# Minibinder variants against a lipocalin-like domain-containing protein

The target is a lipocalin-like domain-containing protein from Bacteroidia.

Target sequence: MNISGNWTYNEDFEYGNSVGEVELIQTGDEVSGIFSFTEEVKNNYSIQVTEKVKGTLADGKLLLESVEVKALQNGREISYLPNTFETHRITETQIIGSTYDSEDVCGVFVLERKV

Starting binder: MTVQEIKARIEELGRQIAASPDGLQEKIDELLELKYQLYQHKEATKAEIRAEGKETPEHKASLQLLKDLRKLARDLIVEALIKQLEVKEAEAAQ

Modelled complex:
Amino acid sequence: MNISGNWTYNEDFEYGNSVGEVELIQTGDEVSGIFSFTEEVKNNYSIQVTEKVKGTLADGKLLLESVEVKALQNGREISYLPNTFETHRITETQIIGSTYDSEDVCGVFVLERKV
Amino acid sequence: MTVQEIKARIEELGRQIAASPDGLQEKIDELLELKYQLYQHKEATKAEIRAEGKETPEHKASLQLLKDLRKLARDLIVEALIKQLEVKEAEAAQ
Repeated sequence: MNISGNWTYNEDFEYGNSVGEVELIQTGDEVSGIFSFTEEVKNNYSIQVTEKVKGTLADGKLLLESVEVKALQNGREISYLPNTFETHRITETQIIGSTYDSEDVCGVFVLERKV
Repeated sequence: MTVQEIKARIEELGRQIAASPDGLQEKIDELLELKYQLYQHKEATKAEIRAEGKETPEHKASLQLLKDLRKLARDLIVEALIKQLEVKEAEAAQ
């Protein structure tokens, strides 16, 4: 199974949600990608996030770790904790997983392959 | 809802998700709402700690329970999402 391609991104976490897109590139067991999403916090403010990731897909398990993150609020760069993306199910059209950061904020996400 | 009421409801939703593929989206939506309420309880506990200037053993126990329940709700949401996918795949194969 090759997960290269363009995917929609939807995540629900404790105090908000994120919507965006992900491009994944798989070469052998190595995976890299770029997450690009808008994080909405309690219907209060939004953050534009671009997060570059690397990891491996082996034995049906994908773990992606952040290698670079950029976050903008109202056009200004702000600090943003990098995420780890752990997968729980991978199919040709859907990836279901969870996120966590160093402050134990947790989310659940779904990627759907774009047609 | 109180934390104990939320805990009981999460456990019941877990049993329902395990027992039946029916109404999975409604259960996911409820688990998301309960997760948010647990987050609100966590933030209230943190505010209490800041106001008191110290973290008591009772505060630590409460934060740990809240963390465990948020993870349980997340895991149940993942289980329900996977079951939804399996149902769609089974229907497509028919």

All structures and binding outcomes here are computed predictions, not laboratory measurements.

## 1. V78H

Binder V78, in helix 3, rests against target H88 and V108. Does the V78H mutant gain or lose affinity compared with the starting design?

Prediction: It loses affinity, so V78 stays. Histidine keeps both contacts, reaches target I96, G97 and S98, and hydrogen-bonds to the G97 backbone. Burying a larger, polar side chain against these strands may cost more than the added contacts return.

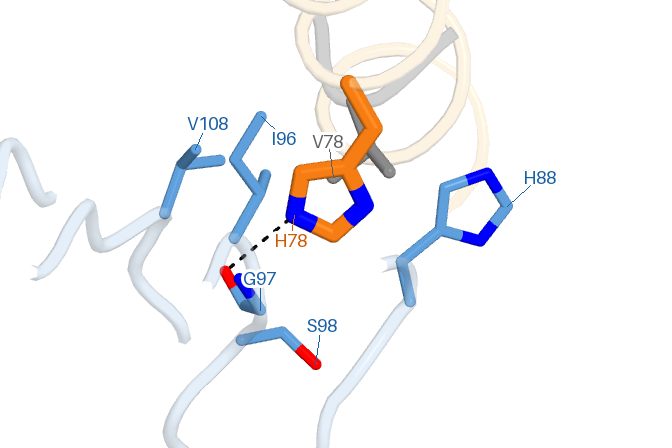
V78H beside target H88, I96, G97, S98 and V108, with the old side chain gray, the new one orange and target residues blue. Dashes in these pictures mark polar contacts in a single prediction; the description keeps to bonds found in a majority of the models.

## 2. Y36F

Binder Y36, in helix 2, lies against Y15 in a target loop. Is Y36F a gain, a loss or a wash?

Prediction: A wash, and Y36 is kept. Phenylalanine still meets target Y15 and also touches target K42, suggesting that the hydroxyl is dispensable.

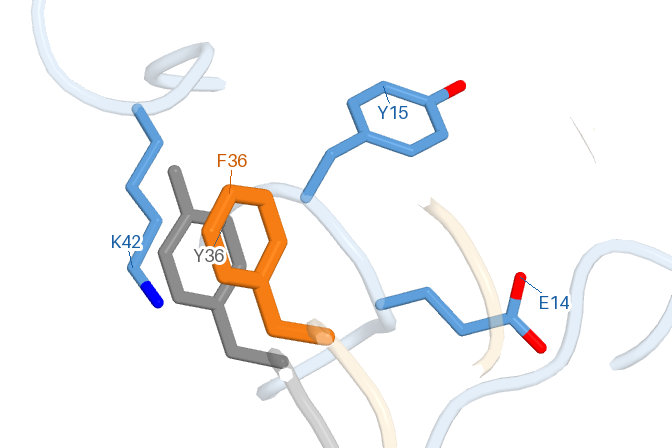
Y36F with target E14, Y15 and K42.

## 3. I77V

Binder I77, in helix 3, contacts target V108. Could I77V weaken the interaction?

Prediction: Unlikely; it should stay similar. Valine still reaches target V108, so the shorter hydrophobic side chain seems sufficient. I77 remains.

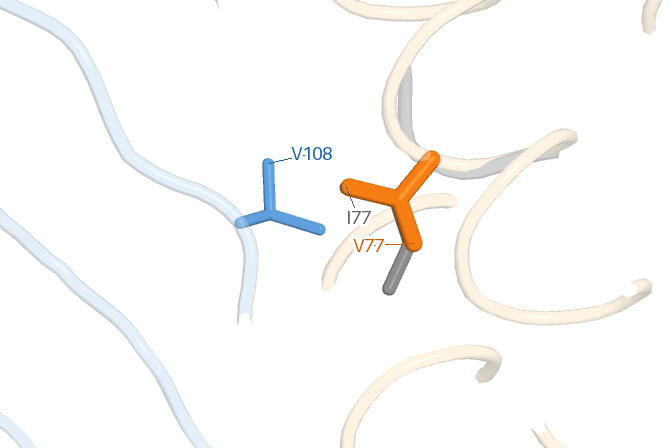
I77V with target V108.

## 4. Y39F

Binder Y39, in helix 2, sits against target E14 and Y15. Does the Y39F mutant gain or lose affinity?

Prediction: Neither; affinity is conserved, and Y39 stays. Both contacts survive, probably because they depend on the ring more than on its hydroxyl.

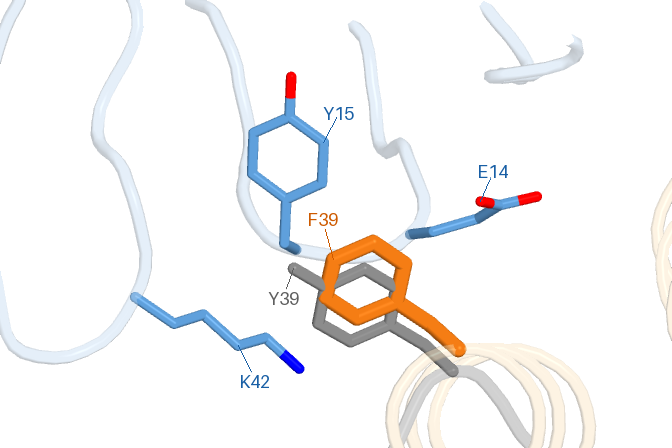
Y39F with target E14, Y15 and K42.

## 5. L85A

Binder L85, late in helix 3, leans on target R89 and Q94. Is L85A a gain, a loss or a wash?

Prediction: A gain, making this the best design so far. Alanine only grazes target R89, Q94 and I96. The contacts alone do not explain the gain, though a bulky leucine may fit poorly beside polar side chains.

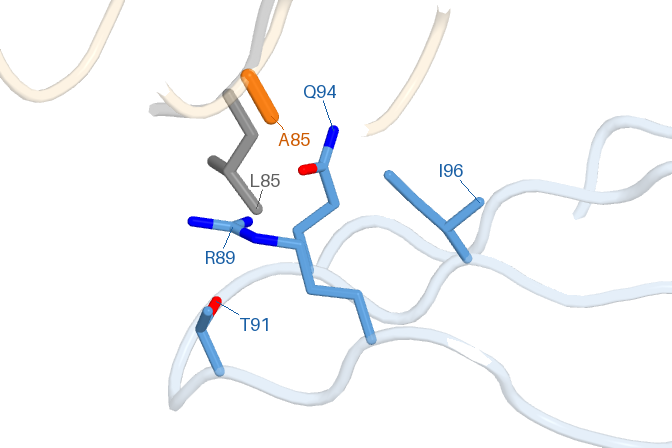
L85A with target R89, T91, Q94 and I96.

## 6. R70I

Binder R70, in helix 3, forms a salt bridge with target E14 and a hydrogen bond to the backbone of target D104. Could R70I weaken the interaction?

Prediction: Unlikely; it should match the best design so far, which keeps R70. Isoleucine loses both polar bonds but still lies against target E14. Those bonds may add little once competition from water is considered.

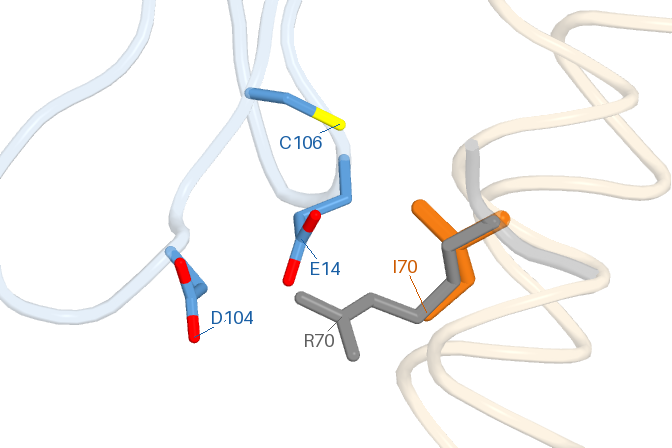
R70I with target E14, D104 and C106.

## 7. K35Q+R74V

Binder K35, in helix 2, hydrogen-bonds to the backbone of target C106. Binder R74, in helix 3, lies across target S98, C106, G107 and V108. Does K35Q+R74V gain or lose affinity?

Prediction: It gains affinity, and both substitutions carry forward. Glutamine contacts target E14, while valine covers target C106 and G107. A compact hydrophobic residue may suit this largely nonpolar stretch of strand better than arginine, but neither substitution is tested alone, so the credit belongs to the pair.

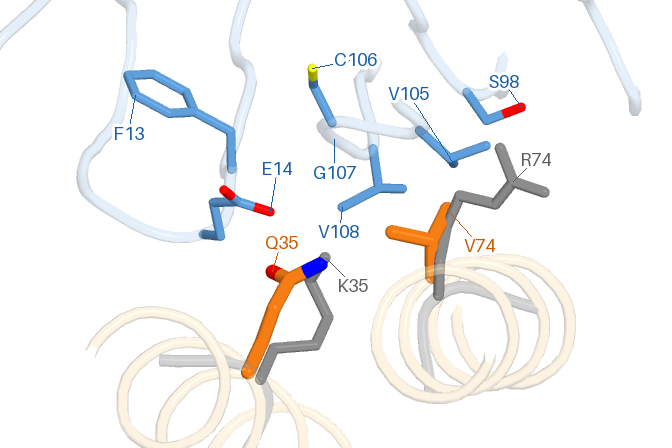
K35Q+R74V with target E14, S98, C106, G107 and V108.

## 8. K71F

Binder K71, in helix 3, makes no lasting contact with the target. Is K71F a gain, a loss or a wash?

Prediction: A gain, and F71 joins the best design so far. The ring settles against target Y100, D104 and C106, and binder V74 now reaches target V108. Phenylalanine probably buries a patch that the flexible, charged lysine leaves uncovered.

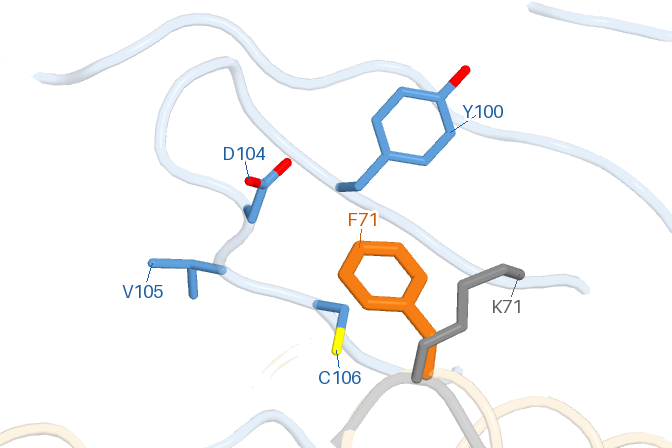
K71F with target Y100, D104, V105 and C106.

## 9. Y36M+F71M

Binder Y36 touches target Y15 and K42, while binder F71 meets target Y100, D104 and C106. Could Y36M+F71M weaken the interaction?

Prediction: Yes, it likely does, so both rings stay. M36 keeps its partners, but M71 only brushes target C106, and binder Q35 loses contact with target E14. The lost packing at position 71 is a plausible cause, although this mutant cannot separate the two substitutions.

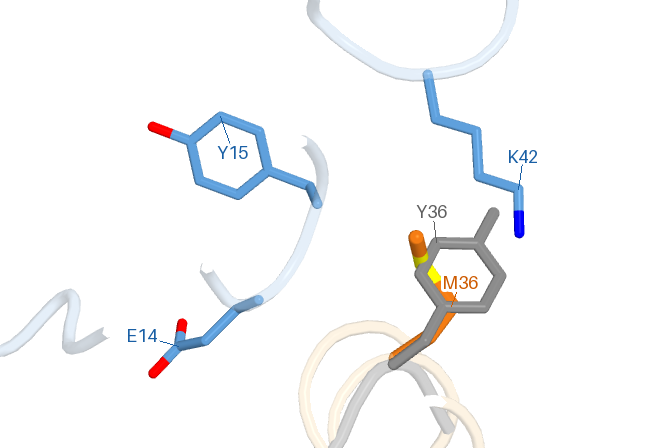
Y36M with target E14, Y15 and K42.

## 10. Y39I

The ring of binder Y39 rests on target loop residues E14 and Y15. Does Y39I gain or lose affinity compared with the best design so far?

Prediction: It loses affinity, and Y39 is retained. Isoleucine touches the same residues, but binder K42 loses its salt bridge to target E14. That bridge also disappears in Y36F with no clear predicted cost. Since phenylalanine is tolerated at position 39, the missing flat ring is the likelier explanation.

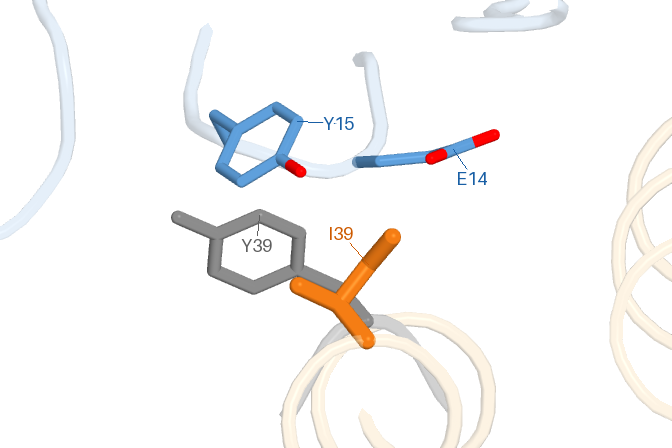
Y39I with target E14 and Y15.

## 11. E86Q

Binder E86, in helix 3, now makes only glancing contact with target R89. Is E86Q a gain, a loss or a wash?

Prediction: A wash, so E86 remains. Glutamine's contact is just as faint, and the charge here seems to matter little.

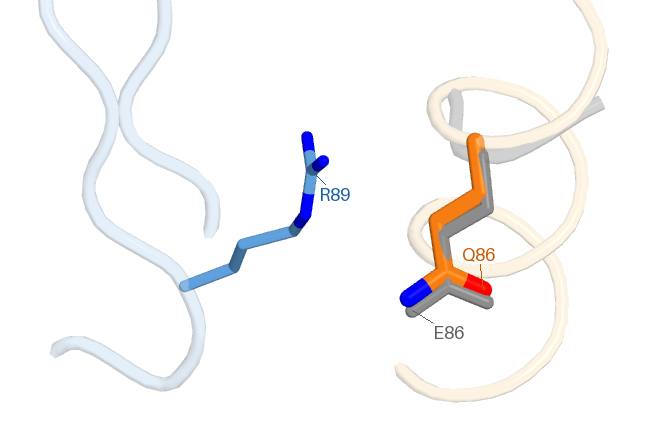
E86Q with target R89.

## 12. V78E+I82R

In helix 3, binder V78 contacts target H88 and V108, and binder I82 contacts target H88, R89 and I96. Could V78E+I82R weaken the interaction?

Prediction: Yes, and by a large margin, so neither substitution is kept. The binder shifts on the target. Glutamate hydrogen-bonds to target H88, while arginine finds no stable partner. Placing charges in this hydrophobic packing probably disrupts it, though each substitution's share is unknown.

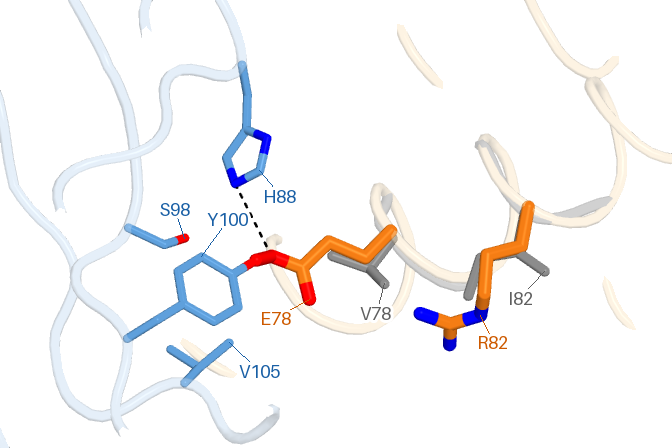
V78E+I82R with target H88, S98, Y100 and V105, the old binder superimposed on the new pose.

## 13. L81K

Binder L81, in helix 3, touches target I96. Does the L81K mutant gain or lose affinity?

Prediction: Neither; affinity holds, and L81 stays. Lysine lies along target I96, V108 and V110. Its hydrocarbon stem may stand in for leucine while its charged tip remains in water.

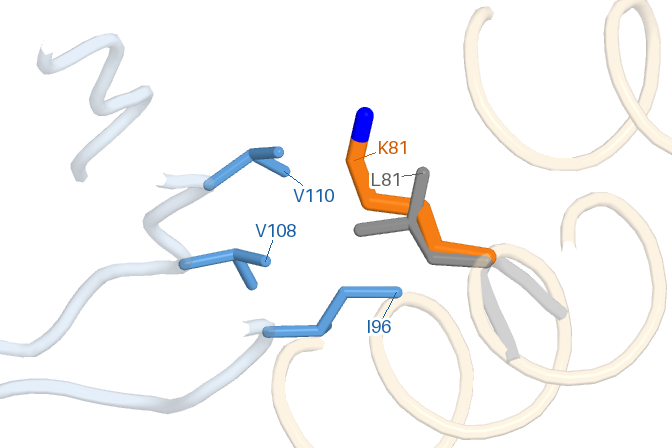
L81K with target I96, V108 and V110.

## 14. F71I

Binder F71 covers target Y100, D104 and C106. Is F71I a gain, a loss or a wash?

Prediction: A loss, so F71 is kept. Isoleucine scarcely reaches target C106, and binder V74 loses contact with target V108. As with methionine, hydrophobicity alone seems unable to replace the ring's reach and broad face.

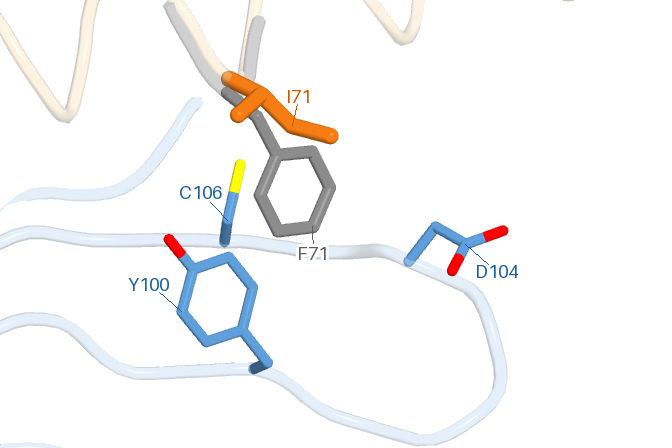
F71I with target Y100, D104 and C106.

## 15. E89Q

Binder E89, near the end of helix 3, forms a salt bridge with target R89. Could E89Q weaken the interaction?

Prediction: Unlikely; it should stay about the same. Glutamine hydrogen-bonds to that arginine instead, suggesting that the charge is not essential. E89 is retained.

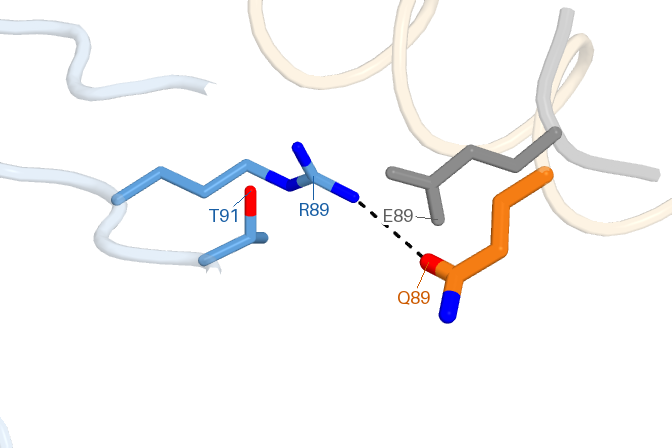
E89Q with target R89 and T91.

## 16. E89L

Binder E89 still pairs with target R89. Does the E89L mutant gain or lose affinity?

Prediction: Neither, and E89 stays. Leucine only skims target R89 and offers no polar bond, so this peripheral pairing probably contributes little.

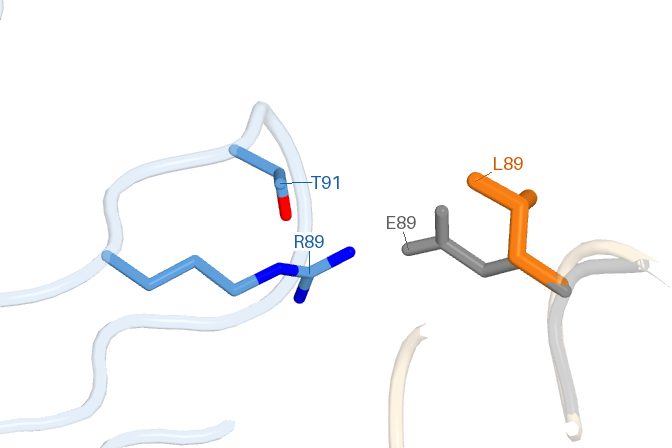
E89L with target R89 and T91.

## Which design ranks highest?

The best design carries K35Q+K71F+R74V+L85A. It is predicted to bind far better than the start, and its interface is modelled with confidence.

Final binder: MTVQEIKARIEELGRQIAASPDGLQEKIDELLELQYQLYQHKEATKAEIRAEGKETPEHKASLQLLKDLRFLAVDLIVEALIKQAEVKEAEAAQ

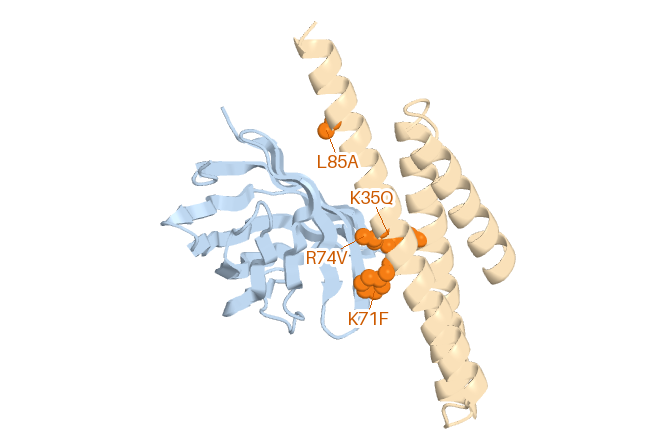
The final complex, with the target pale blue, the binder pale orange and side chains that differ from the start as orange spheres.

## What does this target want from a binder?

The predictions favor a largely hydrophobic face on helix 3, laid across the target's strands. Binder position 71 does best with an aromatic ring against target Y100, D104 and C106. Compact V74, tested only together with Q35, covers target C106, G107 and V108. Binder V78 and I82 extend the packing toward target H88 and I96, while position 85 favors alanine over leucine.

On helix 2, the predictions favor an aromatic residue at position 39 against target E14 and Y15. Tyrosine and phenylalanine serve about equally there and at position 36. Binder positions 70, 77, 81, 86 and 89 tolerate the substitutions tried, including those that remove salt bridges.

The predictions argue against replacing the rings at 39 and 71 with aliphatic side chains, placing histidine at 78 and, above all, charging 78 and 82 together.